Biochemist: The target is small ribosomal subunit protein uS9 from Aeropyrum pernix: MAVERIVISTGKRKRAIARAVIRPGRGRVWINGVPLEIYPIEMARIKMMEPLLIAGEGVRSLVDIRVRVEGGGVMGQADAVRMAIARGLVEFFRCEESDDELCRMMDKISRDLRTAFLEHDRTMLVGDPRRTEPEKYMRYSARRRWQKSYR

The starting nanobody, numbered sequentially along its chain, is: EVQLVESGGGLVQPGRSLTLSCAASGFTVSNSRMGWYRQAPGKQRELVAAILYTATDYADSVKGRFTISRDNAKNSIYLQMNSLRPEDTALYYCAKAENMFDSMDSPDSKIYWGQGTQVTVSS

Backbone model:
């Protein structure tokens, strides 16, 4: 039985917290149950759409995205949603297996998305710069694998 | 219904080039994981080239010589084969994955195949 690919990502801005669930799909996006295209408050809708516009219709059409957001004000929520979607898209395509053609192609898409998001606005993927100590946290990836093996 | 029609095969001399075409119907190639496979006599079918959105991948034996491409307006994919060798002789198939992100290890994954086009590289 095939296992469906599902990614869960989070975004935060001020008091707003968003959680995105990304699955294979046809480009549908829901924010708190409302289709993104009819989400009230035009400025919030535009901000939330940014990662989808940057990724392009080709990438968007491969996934469905459901976001739950709470807390903060309208624009803080829009920022949190934007971050959750951007992080989620990068992670959805991330793949580290080097000998599988699907994995190599997906990882290329993931790297291209990450580059495009960072070139547009670094805050789409990272919050406070002081939180990005990637070497310190990346090294526990091997530790995570070790911990999983004794669980 | 999904249909894949390959064309462009033939007999060519070593070192020459050939372009294979695959016309697709029943789905949109721009949103699909597709590829070219080949099967030489007595061998298992093997992946030659794959495409997903803007990303491509190739078998080591053809890297630098073959190029997969897509024309969304013609709903087609192509395989440009340069510097052909006798070992490239095979029946070449266009393929489409039913589910774009299926696990590679799943025995239930379905691939749609064309009828194949023969490529023979011989002096």

Structural biologist: All the structures and binding effects here come from prediction, not from laboratory measurement.

Biochemist: With binder Ala55 to Val, is binding tightened or loosened?

Structural biologist: Loosened, the prediction says. In CDR2, valine keeps alanine's contacts with target Met105 and Ile109 and adds Lys108. But the pose shifts, and binder Leu52 and Tyr53 lose target Ile109, perhaps because the branched side chain needs more room. The start remains the running best.

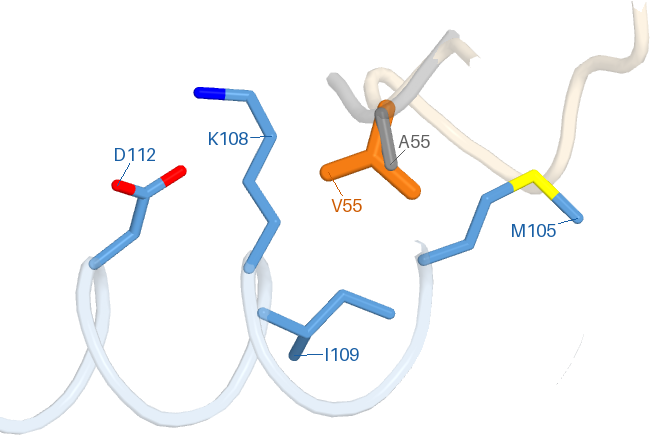
Binder Ala55 to Val, old side chain gray and new orange, with target Met105, Lys108, Ile109 and Asp112 in blue. These views use one predicted model apiece and draw its polar contacts as dashes; the description keeps to bonds found in a majority of the models.

Biochemist: Any binding penalty from Tyr53 to Leu?

Structural biologist: None; it's a large predicted bonus. This CDR2 residue still meets target Gly58, Val59 and Ile109, and now reaches Leu62. Leucine probably fits that nonpolar helical surface better than a broad ring with a hydroxyl. This mutant becomes the running best.

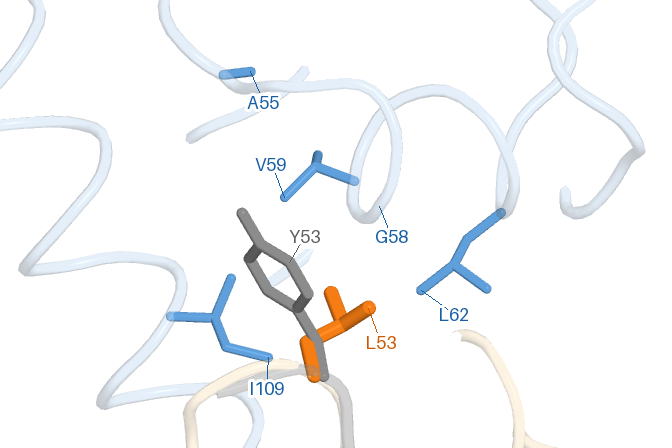
Binder Tyr53 to Leu, with target Gly58, Val59, Leu62 and Ile109.

Biochemist: Does Thr54 to Ser with Asp105 to Ser cost us anything?

Structural biologist: No cost; predicted binding holds. Either residue at CDR2 position 54 only grazes target Asp112, and neither at CDR3 position 105 has a steady target partner. Hydrogen bonds elsewhere come and go. Neither substitution is kept.

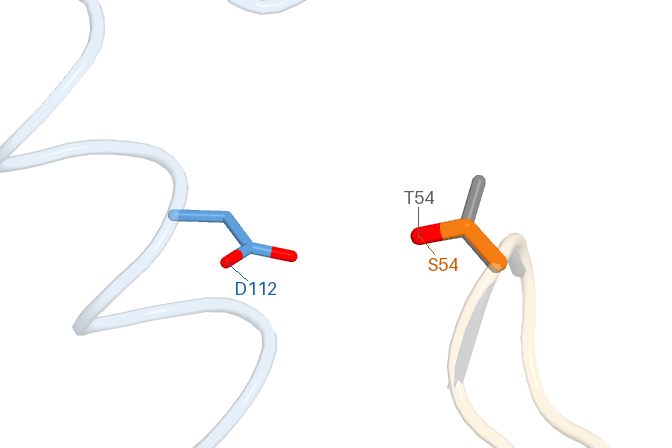
Binder Thr54 to Ser, with target Asp112.

Biochemist: Tell me whether the mutant with Arg33 to Tyr and Met100 to Val gains or loses affinity.

Structural biologist: It gains predicted affinity. In CDR1, tyrosine replaces arginine's salt bridge to target Glu101 with a hydrogen bond and packing, while still lying against target Leu102 and Met105. In CDR3, valine has less contact with target Leu62, which binder Asn31 now touches. A ring with a polar tip plausibly suits that mixed surface, but I can't divide the credit. Both substitutions enter the running best.

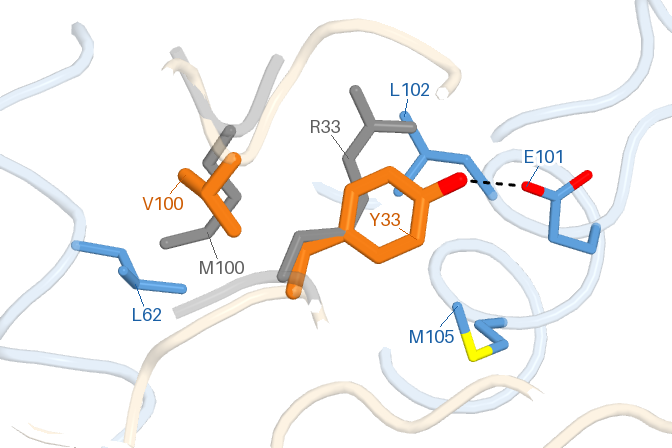
Binder Arg33 to Tyr and Met100 to Val, with target Leu62, Glu101, Leu102 and Met105.

Biochemist: Would Thr54 to Ser alone hurt how this binder sticks?

Structural biologist: No real effect is predicted. Serine brushes target Ile109 as well as Asp112, so threonine's methyl seems to matter little. New CDR3 contacts with target Arg145 and Arg151 bring no evident benefit, and threonine stays.

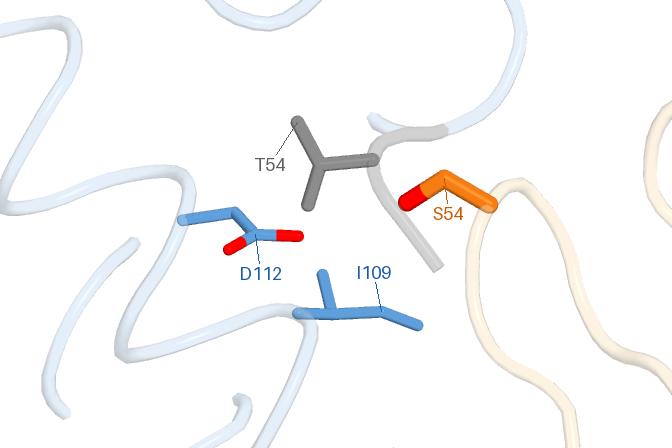
Binder Thr54 to Ser, with target Ile109 and Asp112.

Biochemist: Does Ala55 to Val with Ser103 to Lys leave binding better or worse than the running best?

Structural biologist: Worse, as modelled. Valine touches the same target residues as alanine, while lysine in CDR3 rests against target Asp100 without serine's hydrogen bond to it or contact with Leu102. Binder Tyr33 and Leu52 lose target Met105, and binder Leu53 loses target Ile109. That resembles the earlier valine mutant, though either substitution could contribute. Both are dropped.

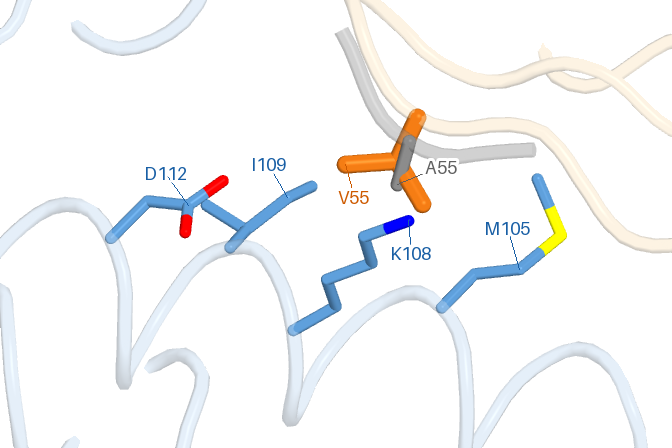
Binder Ala55 to Val, with target Met105, Lys108, Ile109 and Asp112.

Biochemist: Does Ile51 to Ser tighten or loosen binding?

Structural biologist: Seemingly neither, in the prediction. Both side chains at this CDR2 position scarcely reach target Met105, so there is probably little to lose. Binder Ser103 gives up its hydrogen bond to target Asp100, while binder Asp57 gains contact with target Arg104. Isoleucine stays.

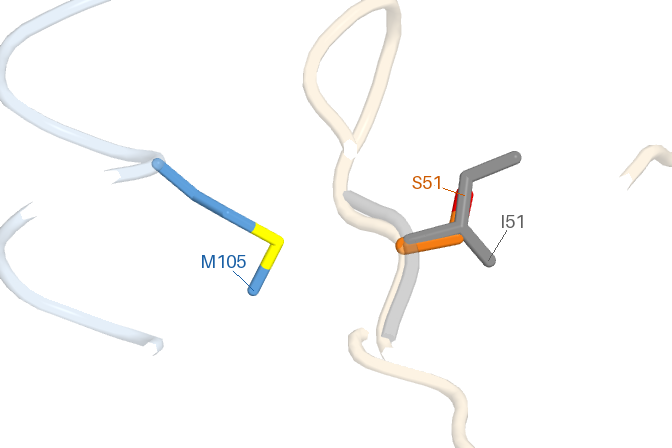
Binder Ile51 to Ser, with target Met105.

Biochemist: Any penalty from Tyr33 to Val with Ser103 to Asp?

Structural biologist: Yes, a predicted penalty. Valine loses the hydrogen bond to target Glu101 and only skims Leu102 and Met105. Aspartate loses the hydrogen bond to target Asp100 and most contact with Leu102. This pair alone can't tell us which loss matters, and neither substitution is kept.

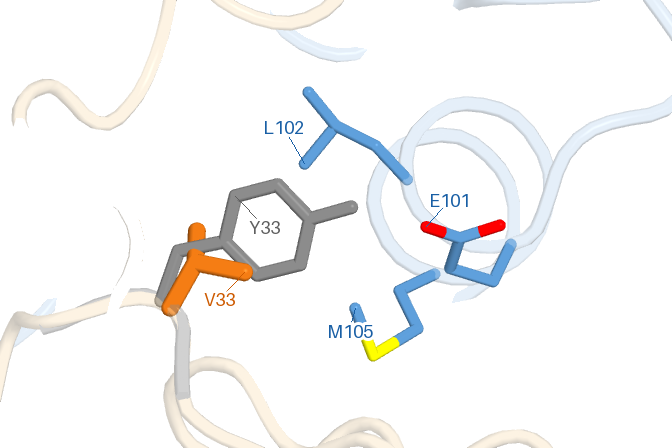
Binder Tyr33 to Val, with target Glu101, Leu102 and Met105.

Biochemist: Does Ser103 to Asp by itself cost us anything?

Structural biologist: Yes, computed binding falls. Again the bond to target Asp100 goes and contact with target Leu102 fades. A carboxylate is probably unwelcome near the target's acidic Asp100 and Glu101, and it could account for the preceding loss too. Serine stays.

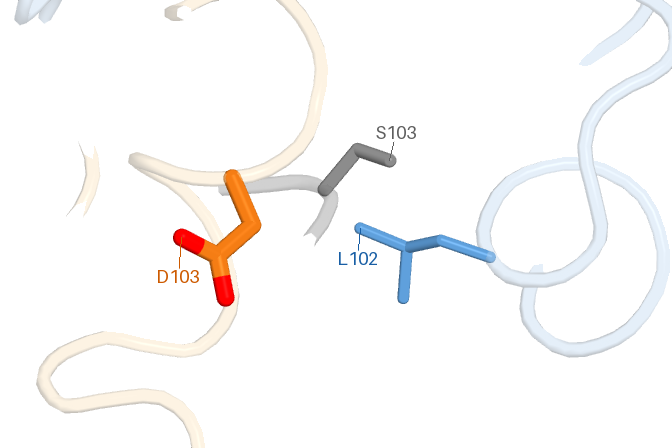
Binder Ser103 to Asp, with target Leu102 and the old binder laid onto the new pose.

Biochemist: Tell me whether Tyr33 to Leu with Glu98 to Lys gains or loses affinity.

Structural biologist: Neither; predicted affinity is about unchanged. Leucine makes only glancing contact with tyrosine's partners, target Glu101, Leu102 and Met105, and CDR3 position 98 has no steady partner with either charge. Binder Ser103 moves its hydrogen bond from target Asp100 to Glu101. The contacts don't clearly explain why losing the ring is tolerated. The running best stands.

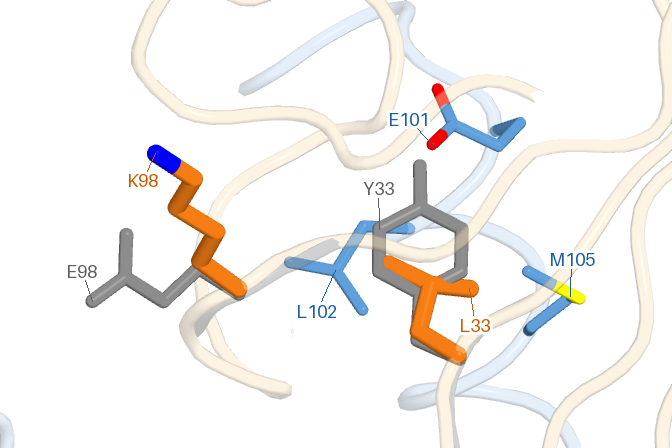
Binder Tyr33 to Leu and Glu98 to Lys, with target Glu101, Leu102 and Met105.

Biochemist: Would Leu52 to Phe with Ala55 to Trp hurt binding?

Structural biologist: Yes, it's predicted to hurt badly. Phenylalanine keeps target Ile109 but trades Met105 for Leu62 and Met106. Tryptophan adds target Val59 and a hydrogen bond to Asp112. Yet the binder changes position, and its Asn31 loses target Ser61 and Leu62. Two large rings in CDR2 probably overcrowd a close fit, despite their new contacts. Both are dropped.

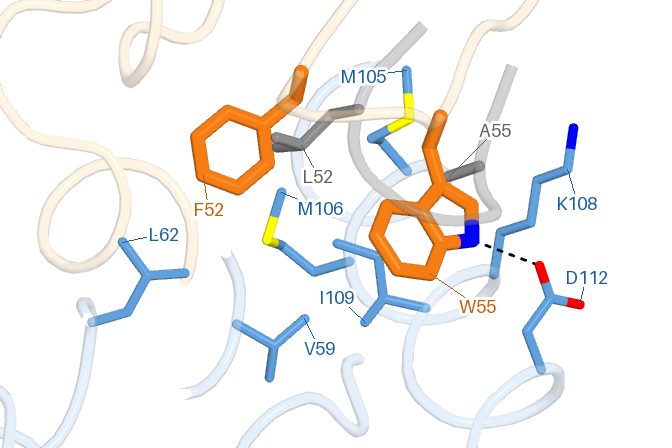
Binder Leu52 to Phe and Ala55 to Trp, with target Val59, Leu62, Met105, Met106, Lys108, Ile109 and Asp112.

Biochemist: Is binding better or worse than the running best with Tyr33 to Val and Asp105 to Ser?

Structural biologist: Neither; modelled binding looks about equal. Valine gives up tyrosine's hydrogen bond to target Glu101 and most of its packing. Serine removes a negative charge near that same glutamate and hydrogen-bonds to it. A loss and a gain may be cancelling. Neither is carried forward.

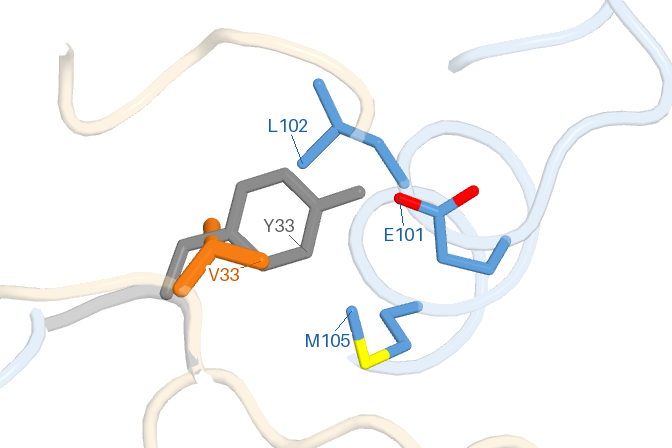
Binder Tyr33 to Val, with target Glu101, Leu102 and Met105.

Biochemist: With Ser103 to Tyr, is binding tightened or loosened?

Structural biologist: Loosened, going by the prediction. Tyrosine still lies against target Leu102 but hydrogen-bonds to target Arg5 instead of Asp100, and binder Leu52 loses target Met105. The rigid ring may be too long to engage the Asp100 loop as serine does. Serine stays.

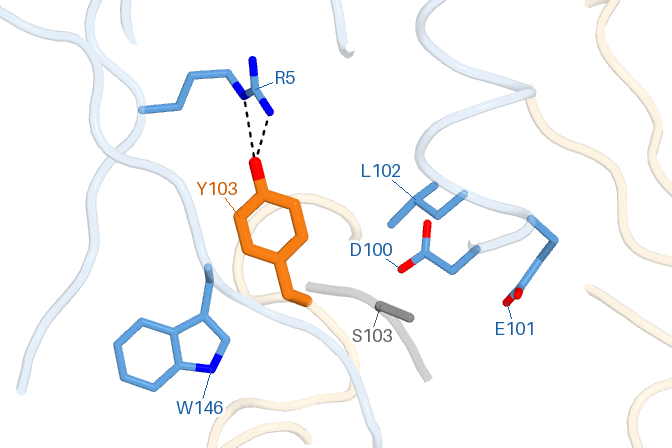
Binder Ser103 to Tyr, with target Arg5, Asp100, Glu101, Leu102 and Trp146.

Biochemist: Any binding penalty from Ala50 to Phe?

Structural biologist: Yes, a computed penalty. This CDR2 residue keeps target Met105 and now touches target Glu101, but the binder's framework Leu47 loses that glutamate. The ring may displace an existing contact where a methyl fits comfortably. Alanine stays.

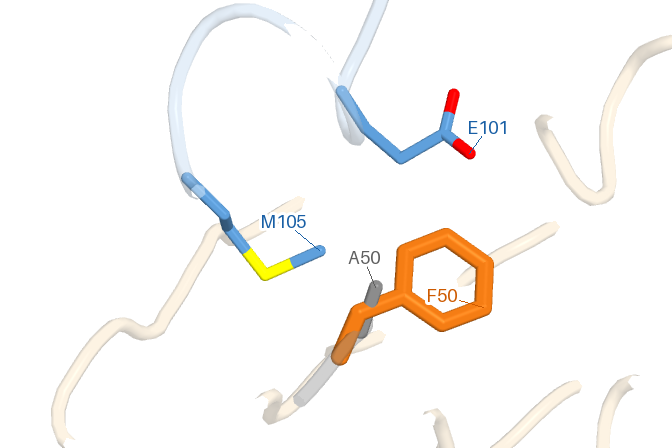
Binder Ala50 to Phe, with target Glu101 and Met105.

Biochemist: Does Asp105 to Ser alone cost us anything?

Structural biologist: No, it gains slightly in predicted binding. Aspartate sits close to target Glu101, and serine turns that likely repulsion into a hydrogen bond. In the earlier pairing with Thr54 to Ser, position 105 has no steady target contact, which may explain why no gain shows there. This mutant becomes the running best.

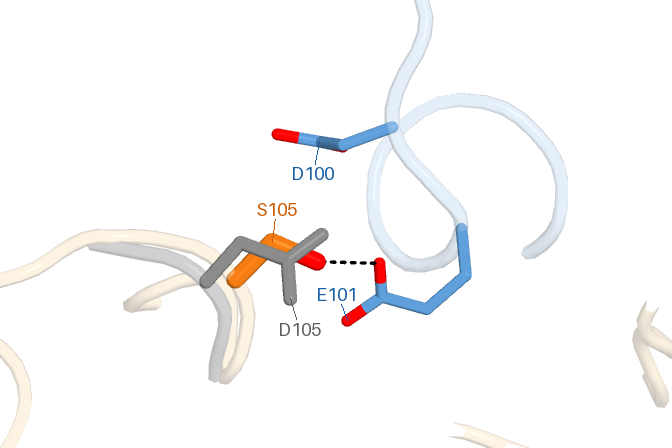
Binder Asp105 to Ser, with target Asp100 and Glu101.

Biochemist: Tell me whether the Ser103 to Lys mutant gains or loses affinity.

Structural biologist: Neither; expected affinity is about the same. Serine's hydrogen bonds to target Asp100 and Glu101 and its contact with Leu102 give way to packing and a salt bridge with Asp100, apparently an even exchange. That points toward valine as the liability in the earlier pairing with Ala55 to Val, although the background differs. Serine stays.

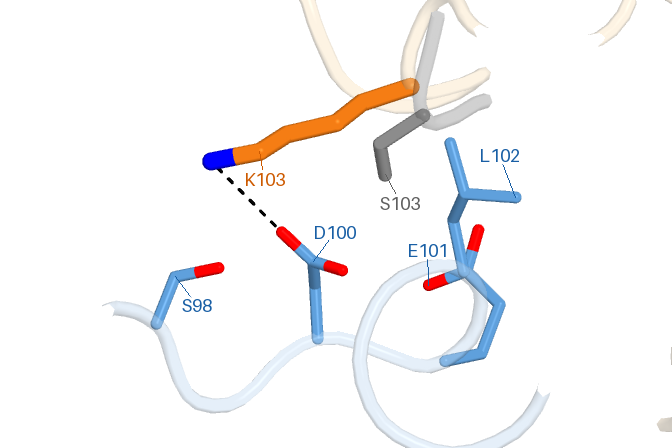
Binder Ser103 to Lys, with target Ser98, Asp100, Glu101 and Leu102.

Biochemist: Which design comes out best overall?

Structural biologist: The one carrying Arg33 to Tyr, Tyr53 to Leu, Met100 to Val and Asp105 to Ser. It is predicted to bind far better than the start, with a confidently modelled interface: EVQLVESGGGLVQPGRSLTLSCAASGFTVSNSYMGWYRQAPGKQRELVAAILLTATDYADSVKGRFTISRDNAKNSIYLQMNSLRPEDTALYYCAKAENVFDSMSSPDSKIYWGQGTQVTVSS

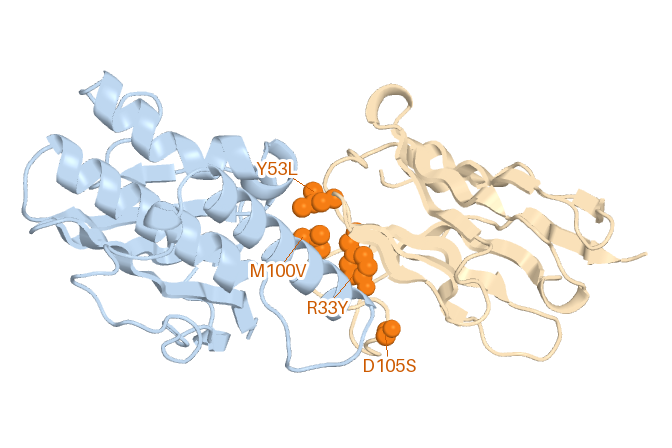
The final complex, target pale blue and binder pale orange, with side chains that differ from the start as orange spheres.

Biochemist: So what does this target want from a binder?

Structural biologist: The predictions favor closely fitting nonpolar side chains against its helices. Binder Leu53, the largest gain, covers target Gly58, Val59, Leu62 and Ile109. Binder Ala50, Leu52 and Ala55 gather around target Met105. Binder Phe101 meets target Pro24, Leu62, Phe92 and Met106, and binder Asp57 forms a salt bridge with target Arg104, though neither binder position is varied here.

Around target Asp100 and Glu101, they favor hydrogen-bond donors: serine at binder positions 103 and 105, with lysine tolerated at 103. Binder Tyr33 fits there too, but its gain comes jointly with Val100, and some double mutants replace it without a predicted cost.

They disfavor aspartate beside that acidic patch, tyrosine at binder position 103, and extra bulk at 50 or 55, above all large rings at 52 and 55 together.